# An antibody Fv against TFIIH subunit 5

The target is subunit 5 of general transcription factor IIH, a complex involved in transcription and DNA repair. The site spans two helices and their adjoining loops.

Target: MVNVLKGVLIECDPAMKQFLLYLDESNALGKKFIIQDIDDTHVFVIAELVNVLQERVGELMDQNAFSLTQK

Starting Fv: VH: QVQLQESGPGLVKPSETLSLTCTVSGGSVSIYFWSWIRQPPGKGLEWIGYITNSESTYYNPSLKSRVTISVDTAKNQFSLNLNSVTAADTAVYYCARLGGPRYSGNKFILETPVWGQGTPVTVSS VL: DIVMTQSPLSLPVTPGEPASMSCRSSQSLLGRSGFNFLDWYLQKPGQSPQLLIYLASNRASGVSDRFSGSGSGTNFTLKISRVEAEDVGVYYCMQDREKPLTFGPGTKVDIK

Predicted structure:
Amino acid sequence: MVNVLKGVLIECDPAMKQFLLYLDESNALGKKFIIQDIDDTHVFVIAELVNVLQERVGELMDQNAFSLTQK
Amino acid sequence: QVQLQESGPGLVKPSETLSLTCTVSGGSVSIYFWSWIRQPPGKGLEWIGYITNSESTYYNPSLKSRVTISVDTAKNQFSLNLNSVTAADTAVYYCARLGGPRYSGNKFILETPVWGQGTPVTVSS
Amino acid sequence: DIVMTQSPLSLPVTPGEPASMSCRSSQSLLGRSGFNFLDWYLQKPGQSPQLLIYLASNRASGVSDRFSGSGSGTNFTLKISRVEAEDVGVYYCMQDREKPLTFGPGTKVDIK
């Protein structure tokens, strides 16, 4: 059995990058979601979790809508 | 500002279920992550578990399957059930929001943890 | 589980003098982000724990600059530059690198 792990590249500012790393490394959302730390403005995340990230991360932001930019 | 208050019975008989509720005010229980911590008399702190804003739970393996943490968004509360208690479960029980990570104003912000006052629970026949 | 140890377990202090205590973890608390997931709490007699230092070296809001945290990986230190009577209590380190969250056994600070 082969499981293919699909990822999505997220482009974000460095502060958002540190915020996402914090959530992942502390397991704050109850599951890990980062496949690979690319650079200061990019991170590769598990594709199946993108909708969860948009919802849960958005609740930890100011009143502005949270939007993930796919590359 | 967020405030937390524990409520529940102070005395529970052995083998029964300990049930506690934490009421969140000044914020929403649907945001962040909500923990229960306990401290036996004269001893250190033990993290019991938490519930996330997606209602996923993680429990301390030391408490095995005796623990349930749940959330009631309509009442802005989260709760602890600990089954089959013994004298070893006698402690002060705290609810807390330990981590408060946010992204605001293009900055990563960590909100200060908030703890309840603690509620003493005695398990006695 | 990450085991946290603290030393000394009891620390008698004289007001006006410096104090130092240590915390050690059984595994590294350093993430690839560069954060050390180590917090210091003070529990004063009869009170809930209050955060002093987060992520090893950052003072929480409202905490006196007499407190400083340092260290990385598995070895961490909390220092009080000038002890005051209000500093009496039990100091706990806590790790949030892995679940379950674990606390050290505490360092009890008392006036001599």

Nothing here is measured: every structure and outcome is a computed prediction. Binder residues carry VH or VL and are numbered sequentially along each chain; all others are the target's. Each round edits the parent, the best design so far, and only improvements carry forward.

## CDR-H3, CDR-L1 and their neighbours

Round 1 swaps VH Y to G at position 103, with VL S to Y at 33 and F to N at 37. Predicted affinity is greatly reduced. No reliable pose emerges, but glycine cannot replace the VH Y103 ring lying against target A15, M16, F19 and M61.

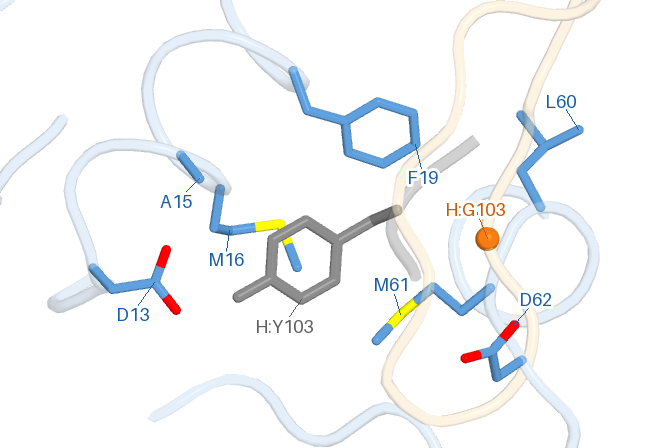
VH Y103 (gray) to G (orange), overlaid on the parent pose, with target M16, F19 and M61 (blue). Here and below, any dashes link polar atoms that lie close in one sampled model; a bond that most other predictions lack is treated as absent in the text.

In round 2, given VH Y to K at 50 and R to L at 102, with VL G to N at 31, predicted binding drops sharply. Placement is uncertain, though leucine cannot keep the salt bridge from VH R102 to target D62.

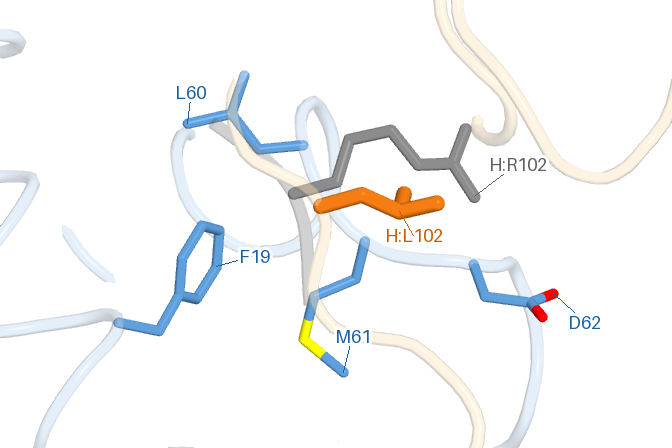
VH R to L at 102, with target M61 and D62.

Round 3 models VH T to F at 52 and R to N at 102, with VL S to I at 33, and appears to impair binding. The pose is unresolved; removing side chains that bond to target D62 and E25 may contribute.

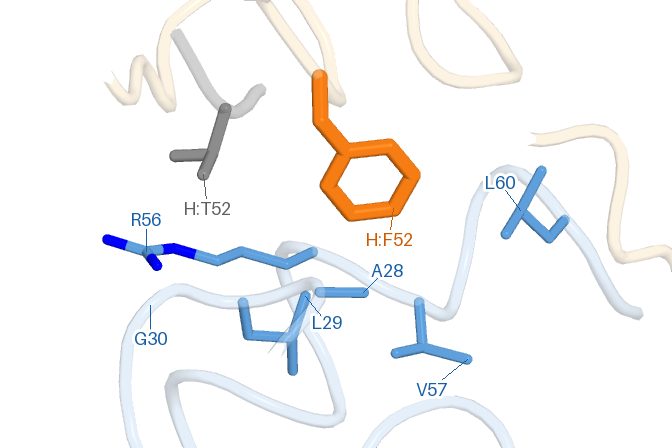
VH T to F at 52, with target L29 and R56.

Round 4's sequence, containing VL G to A at 31, S to D at 33, D to N at 96 and R to K at 97, is predicted to bind far more loosely. VL S33 hydrogen-bonds to target E25, which aspartate could repel, though there is no dependable structure to check.

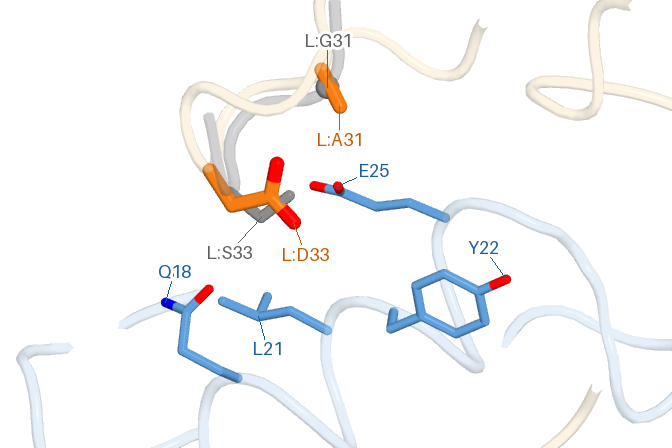
VL S to D at 33 and G to A at 31, overlaid near target E25.

Round 5, with VH S to D at 30, N to S at 53 and P to W at 101, is probably looser by prediction and has no settled pose. Tryptophan may crowd the spot where VH P101 nestles against target F19, Y22 and L23.

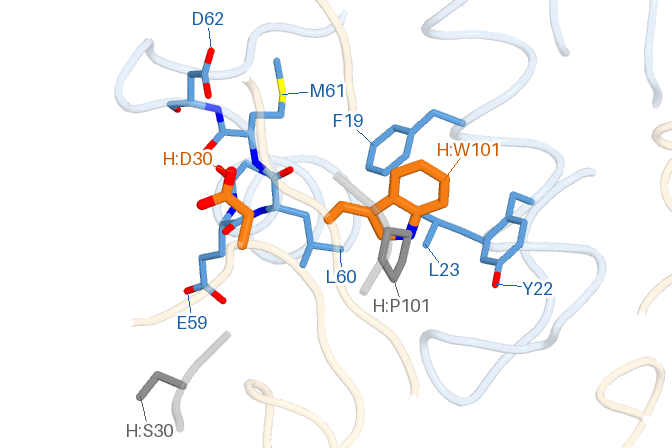
VH P to W at 101 and S to D at 30, overlaid near target Y22 and E59.

In round 6, after VH N to D at 53 and Y to R at 103, with VL F to Y at 37, computed affinity is much reduced. The geometry is unclear, but arginine plausibly suits the largely nonpolar patch around target F19 poorly.

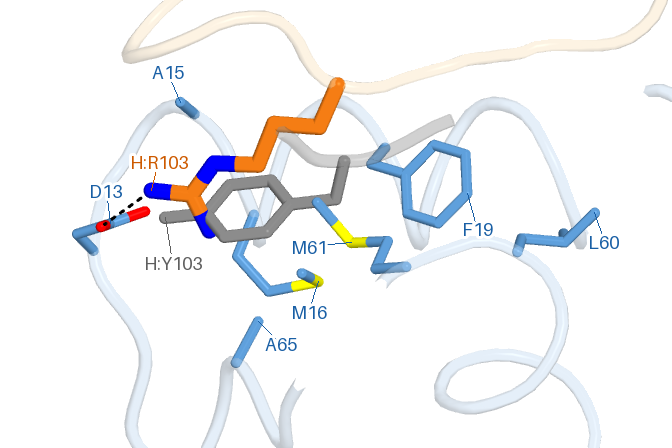
VH Y to R at 103, with target M16 and F19.

Given round 7's VH S to T at 54 and L to R at 110, with VL R to Q at 32 and L to F at 55, modelled binding drops steeply. No pose is trustworthy. The swaps alter two leucines touching target Y22 and remove the charge pairing with D24 and E25.

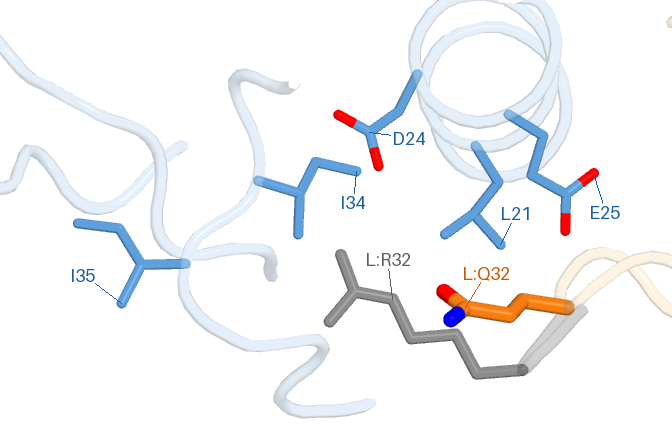
VL R to Q at 32, with target D24 and E25.

Round 8 models VH R to V at 102, Y to V at 103 and F to R at 108, and appears to impair binding severely. The Fv is not reliably placed, perhaps because both rings against target F19 go, along with the bridge to D62.

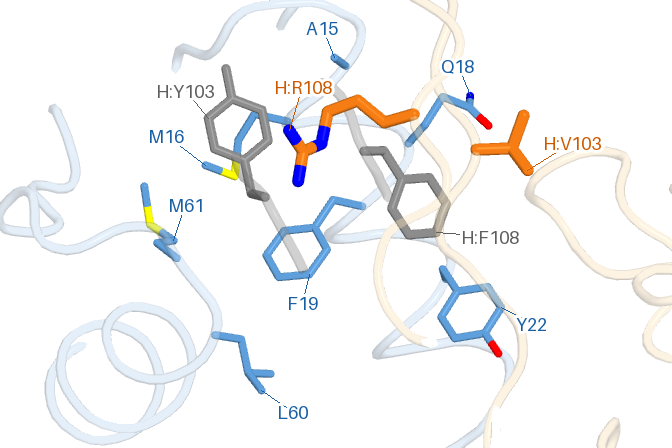
VH Y to V at 103 and F to R at 108, overlaid near target F19.

Round 9's sequence, containing VH Y to V at 103, with VL F to E at 35 and D to L at 96, is expected to bind much more loosely. Its contacts are uncertain, but again two rings disappear, including VL F35 against target Q18 and Y22.

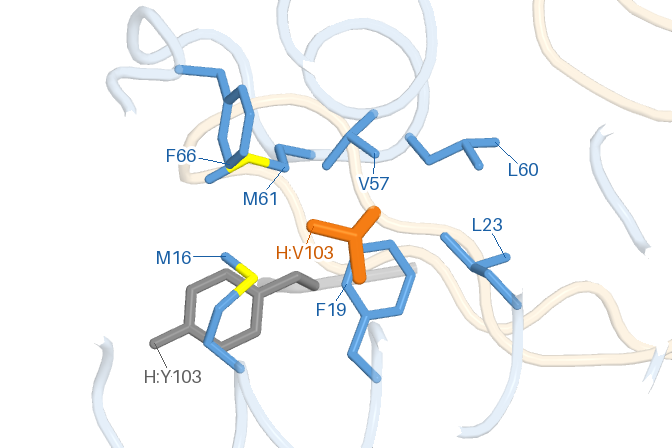
VH Y to V at 103, overlaid near target F19 and M61.

Round 10 combines VH E to D at 111 with VL R to S at 32, F to K at 35 and F to L at 37: probably far looser, by prediction. Without a firm pose, lost aromatic packing on target Y22 is only a guess at the cause.

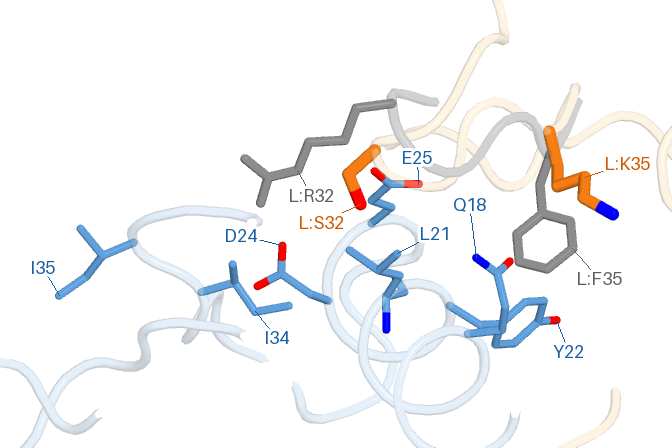
VL R to S at 32 and F to K at 35, overlaid near target Y22 and E25.

In round 11, after VH T to V at 52 and Y to F at 103, with VL F to H at 37, predicted affinity is improved. VH F103 keeps the nonpolar packing while giving up hydrogen bonds to target D13 and D62, suggesting the hydroxyl is dispensable. VL H37 still rests on target Y22 and adds a hydrogen bond to E25, which phenylalanine cannot offer. VH V52 touches target A28 and G30 instead of L29. No swap can be credited alone, and all three enter the parent.

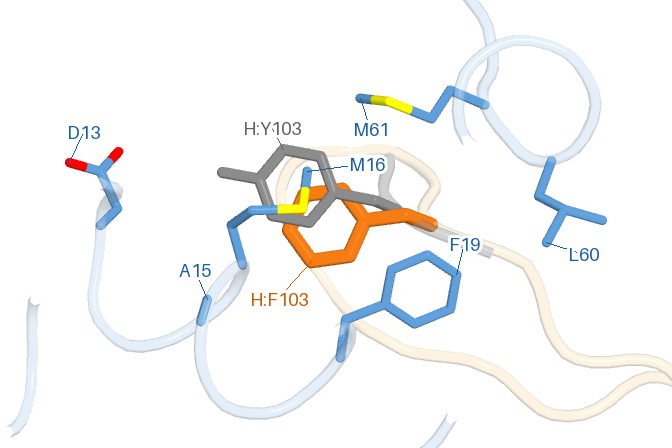
VH Y to F at 103, with target D13, M16 and F19.

## The helix end and the following loop

In round 12, given only VH F to Q at position 33, predicted binding rises substantially. Phenylalanine merely lies against target N27 and A28, whereas glutamine hydrogen-bonds to the backbone of S26 and N27. Helix ends often leave backbone groups unpaired, which probably explains why an amide suits this spot. VH Y50 also gains a hydrogen bond to target N27. This becomes the parent.

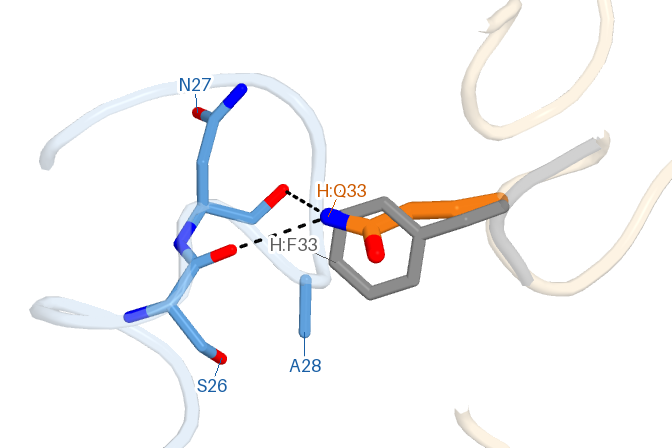
VH F to Q at 33, with target S26, N27 and A28.

Round 13 models VL R to S at position 32 alone, and appears to impair binding greatly. The salt bridge to target D24 and backbone bond to E25 vanish, and the Fv adopts another pose, with serine meeting Y22 and L68. Arginine may help orient this parent.

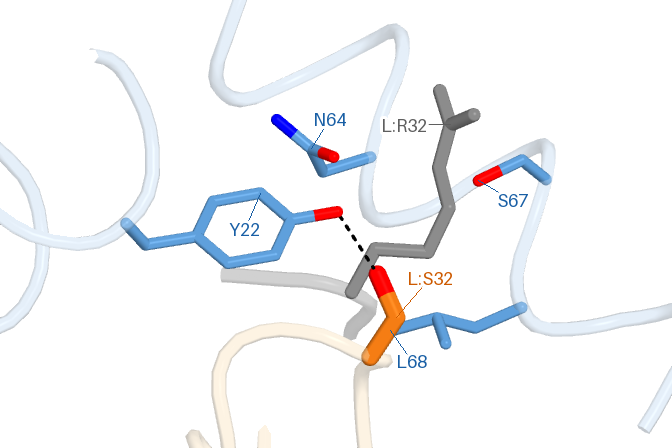
VL R to S at 32, the parent overlaid on the variant's pose, with target Y22 and L68.

Round 14's sequence, containing VH I to S at 31, V to I at 52 and F to Y at 103, is predicted to bind more loosely. Tyrosine adds hydrogen bonds, but VH 31 leaves target E59 and VH 52 leaves L29. VH Q33 and Y50 also lose their bonds around target N27, which may outweigh the gain.

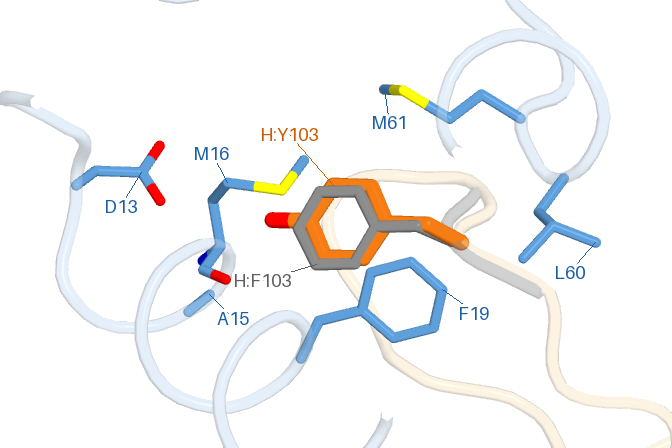
VH F to Y at 103, with target M16, F19 and L60.

## CDR-H2 and the flanks of the helix

Round 15 takes VH S to F at 30, Y to P at 50 and Y to F at 58: probably much looser than the parent, as modelled. The tyrosines' hydrogen bonds to target N27 and G30 disappear, the Fv shifts, and VH Q33 loses its backbone partners. These loop contacts seem to depend on one another.

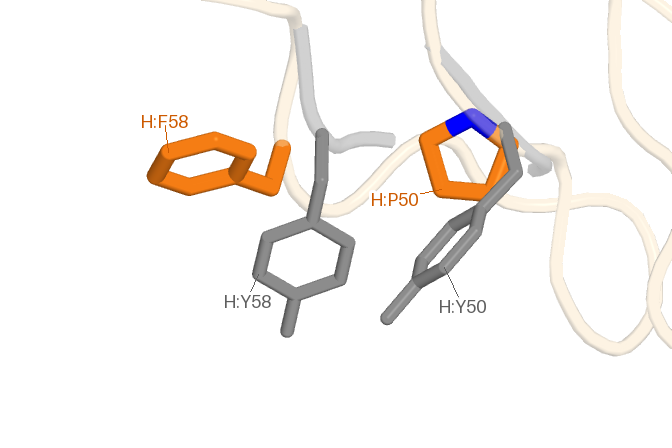
VH Y to F at 58 and Y to P at 50, the parent overlaid on the variant's pose.

In round 16, after VH G to Q at 99 and G to A at 100, with VL R to S at 32 and K to P at 99, computed affinity is improved. VH Q99 packs against and hydrogen-bonds to target Y22, where glycine makes no lasting contact. VH S56 and VL R97 gain bonds to the backbones of target G30 and E25, respectively. VH A100 and VL P99 make little contact, though they might stiffen their loops.

VL S32, damaging alone, again forfeits the bridge to target D24 but now keeps the backbone bond to E25. Its companions apparently compensate, and all four swaps carry forward.

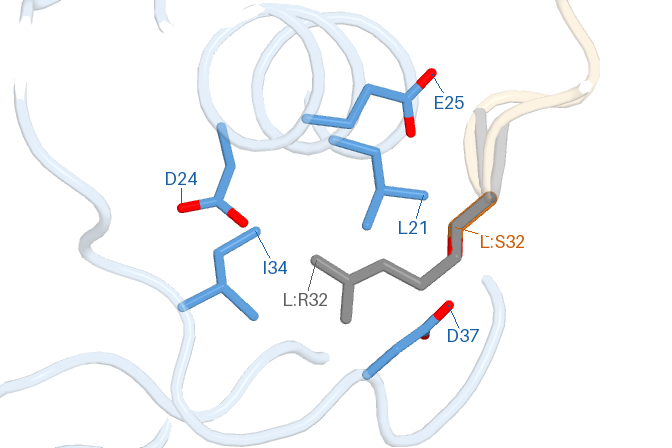
VL R to S at 32, with target D24 and E25.

In round 17, given VH Y to V at 50, S to D at 56 and Y to D at 58, predicted binding drops heavily. VH D56 gains a salt bridge to target K31, but the tyrosines' hydrogen bonds go, as do those of VH Q33. One charge pair seems a poor substitute for that network.

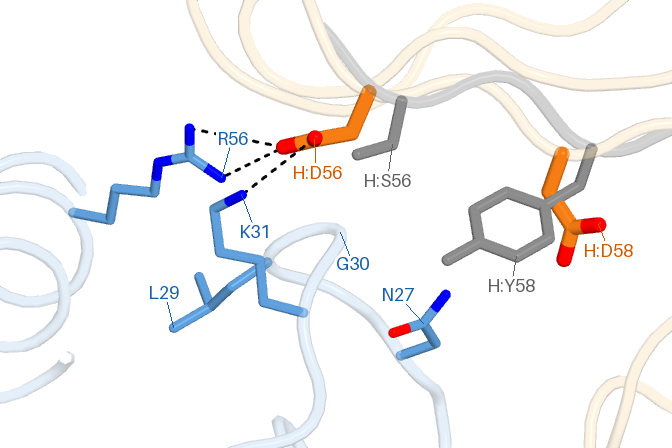
VH S to D at 56 and Y to D at 58, with target N27, G30 and K31.

## The whole interface

The best design comes from round 16, retains the swaps of rounds 11 and 12, and is predicted to bind far better than the start, in a confidently modelled pose.

Final Fv: VH: QVQLQESGPGLVKPSETLSLTCTVSGGSVSIYQWSWIRQPPGKGLEWIGYIVNSESTYYNPSLKSRVTISVDTAKNQFSLNLNSVTAADTAVYYCARLQAPRFSGNKFILETPVWGQGTPVTVSS VL: DIVMTQSPLSLPVTPGEPASMSCRSSQSLLGSSGFNHLDWYLQKPGQSPQLLIYLASNRASGVSDRFSGSGSGTNFTLKISRVEAEDVGVYYCMQDREPPLTFGPGTKVDIK

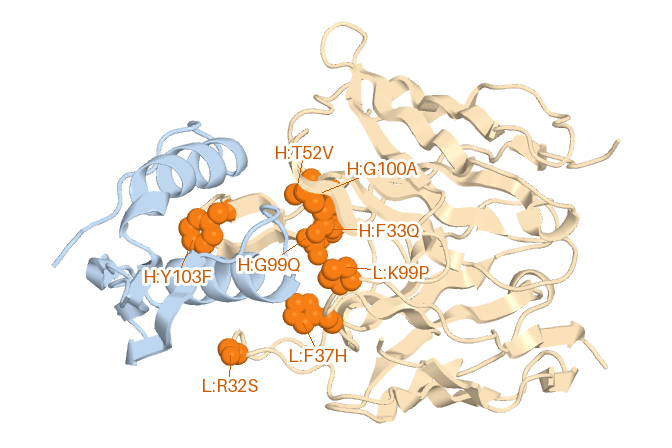
The final complex, with the target pale blue, the binder pale orange and changed side chains as orange spheres.

The predictions favor nonpolar packing around target F19 and Y22, supplied by VH P101, F103, F108 and L110. Around it they favor polar partners: VH Q99 for target Y22, VL S33 and H37 for target E25, and VH R102 for target D62. These preferences are inferred from contacts and combined swaps.

The clearest preference is glutamine at VH 33, bonding to the backbone at the helix end, apparently supported by tyrosines at VH 50 and 58. The predictions argue against disrupting that network, putting small or charged residues at VH 103, placing an acid at VL 33, or replacing VL R32 with serine without compensating contacts.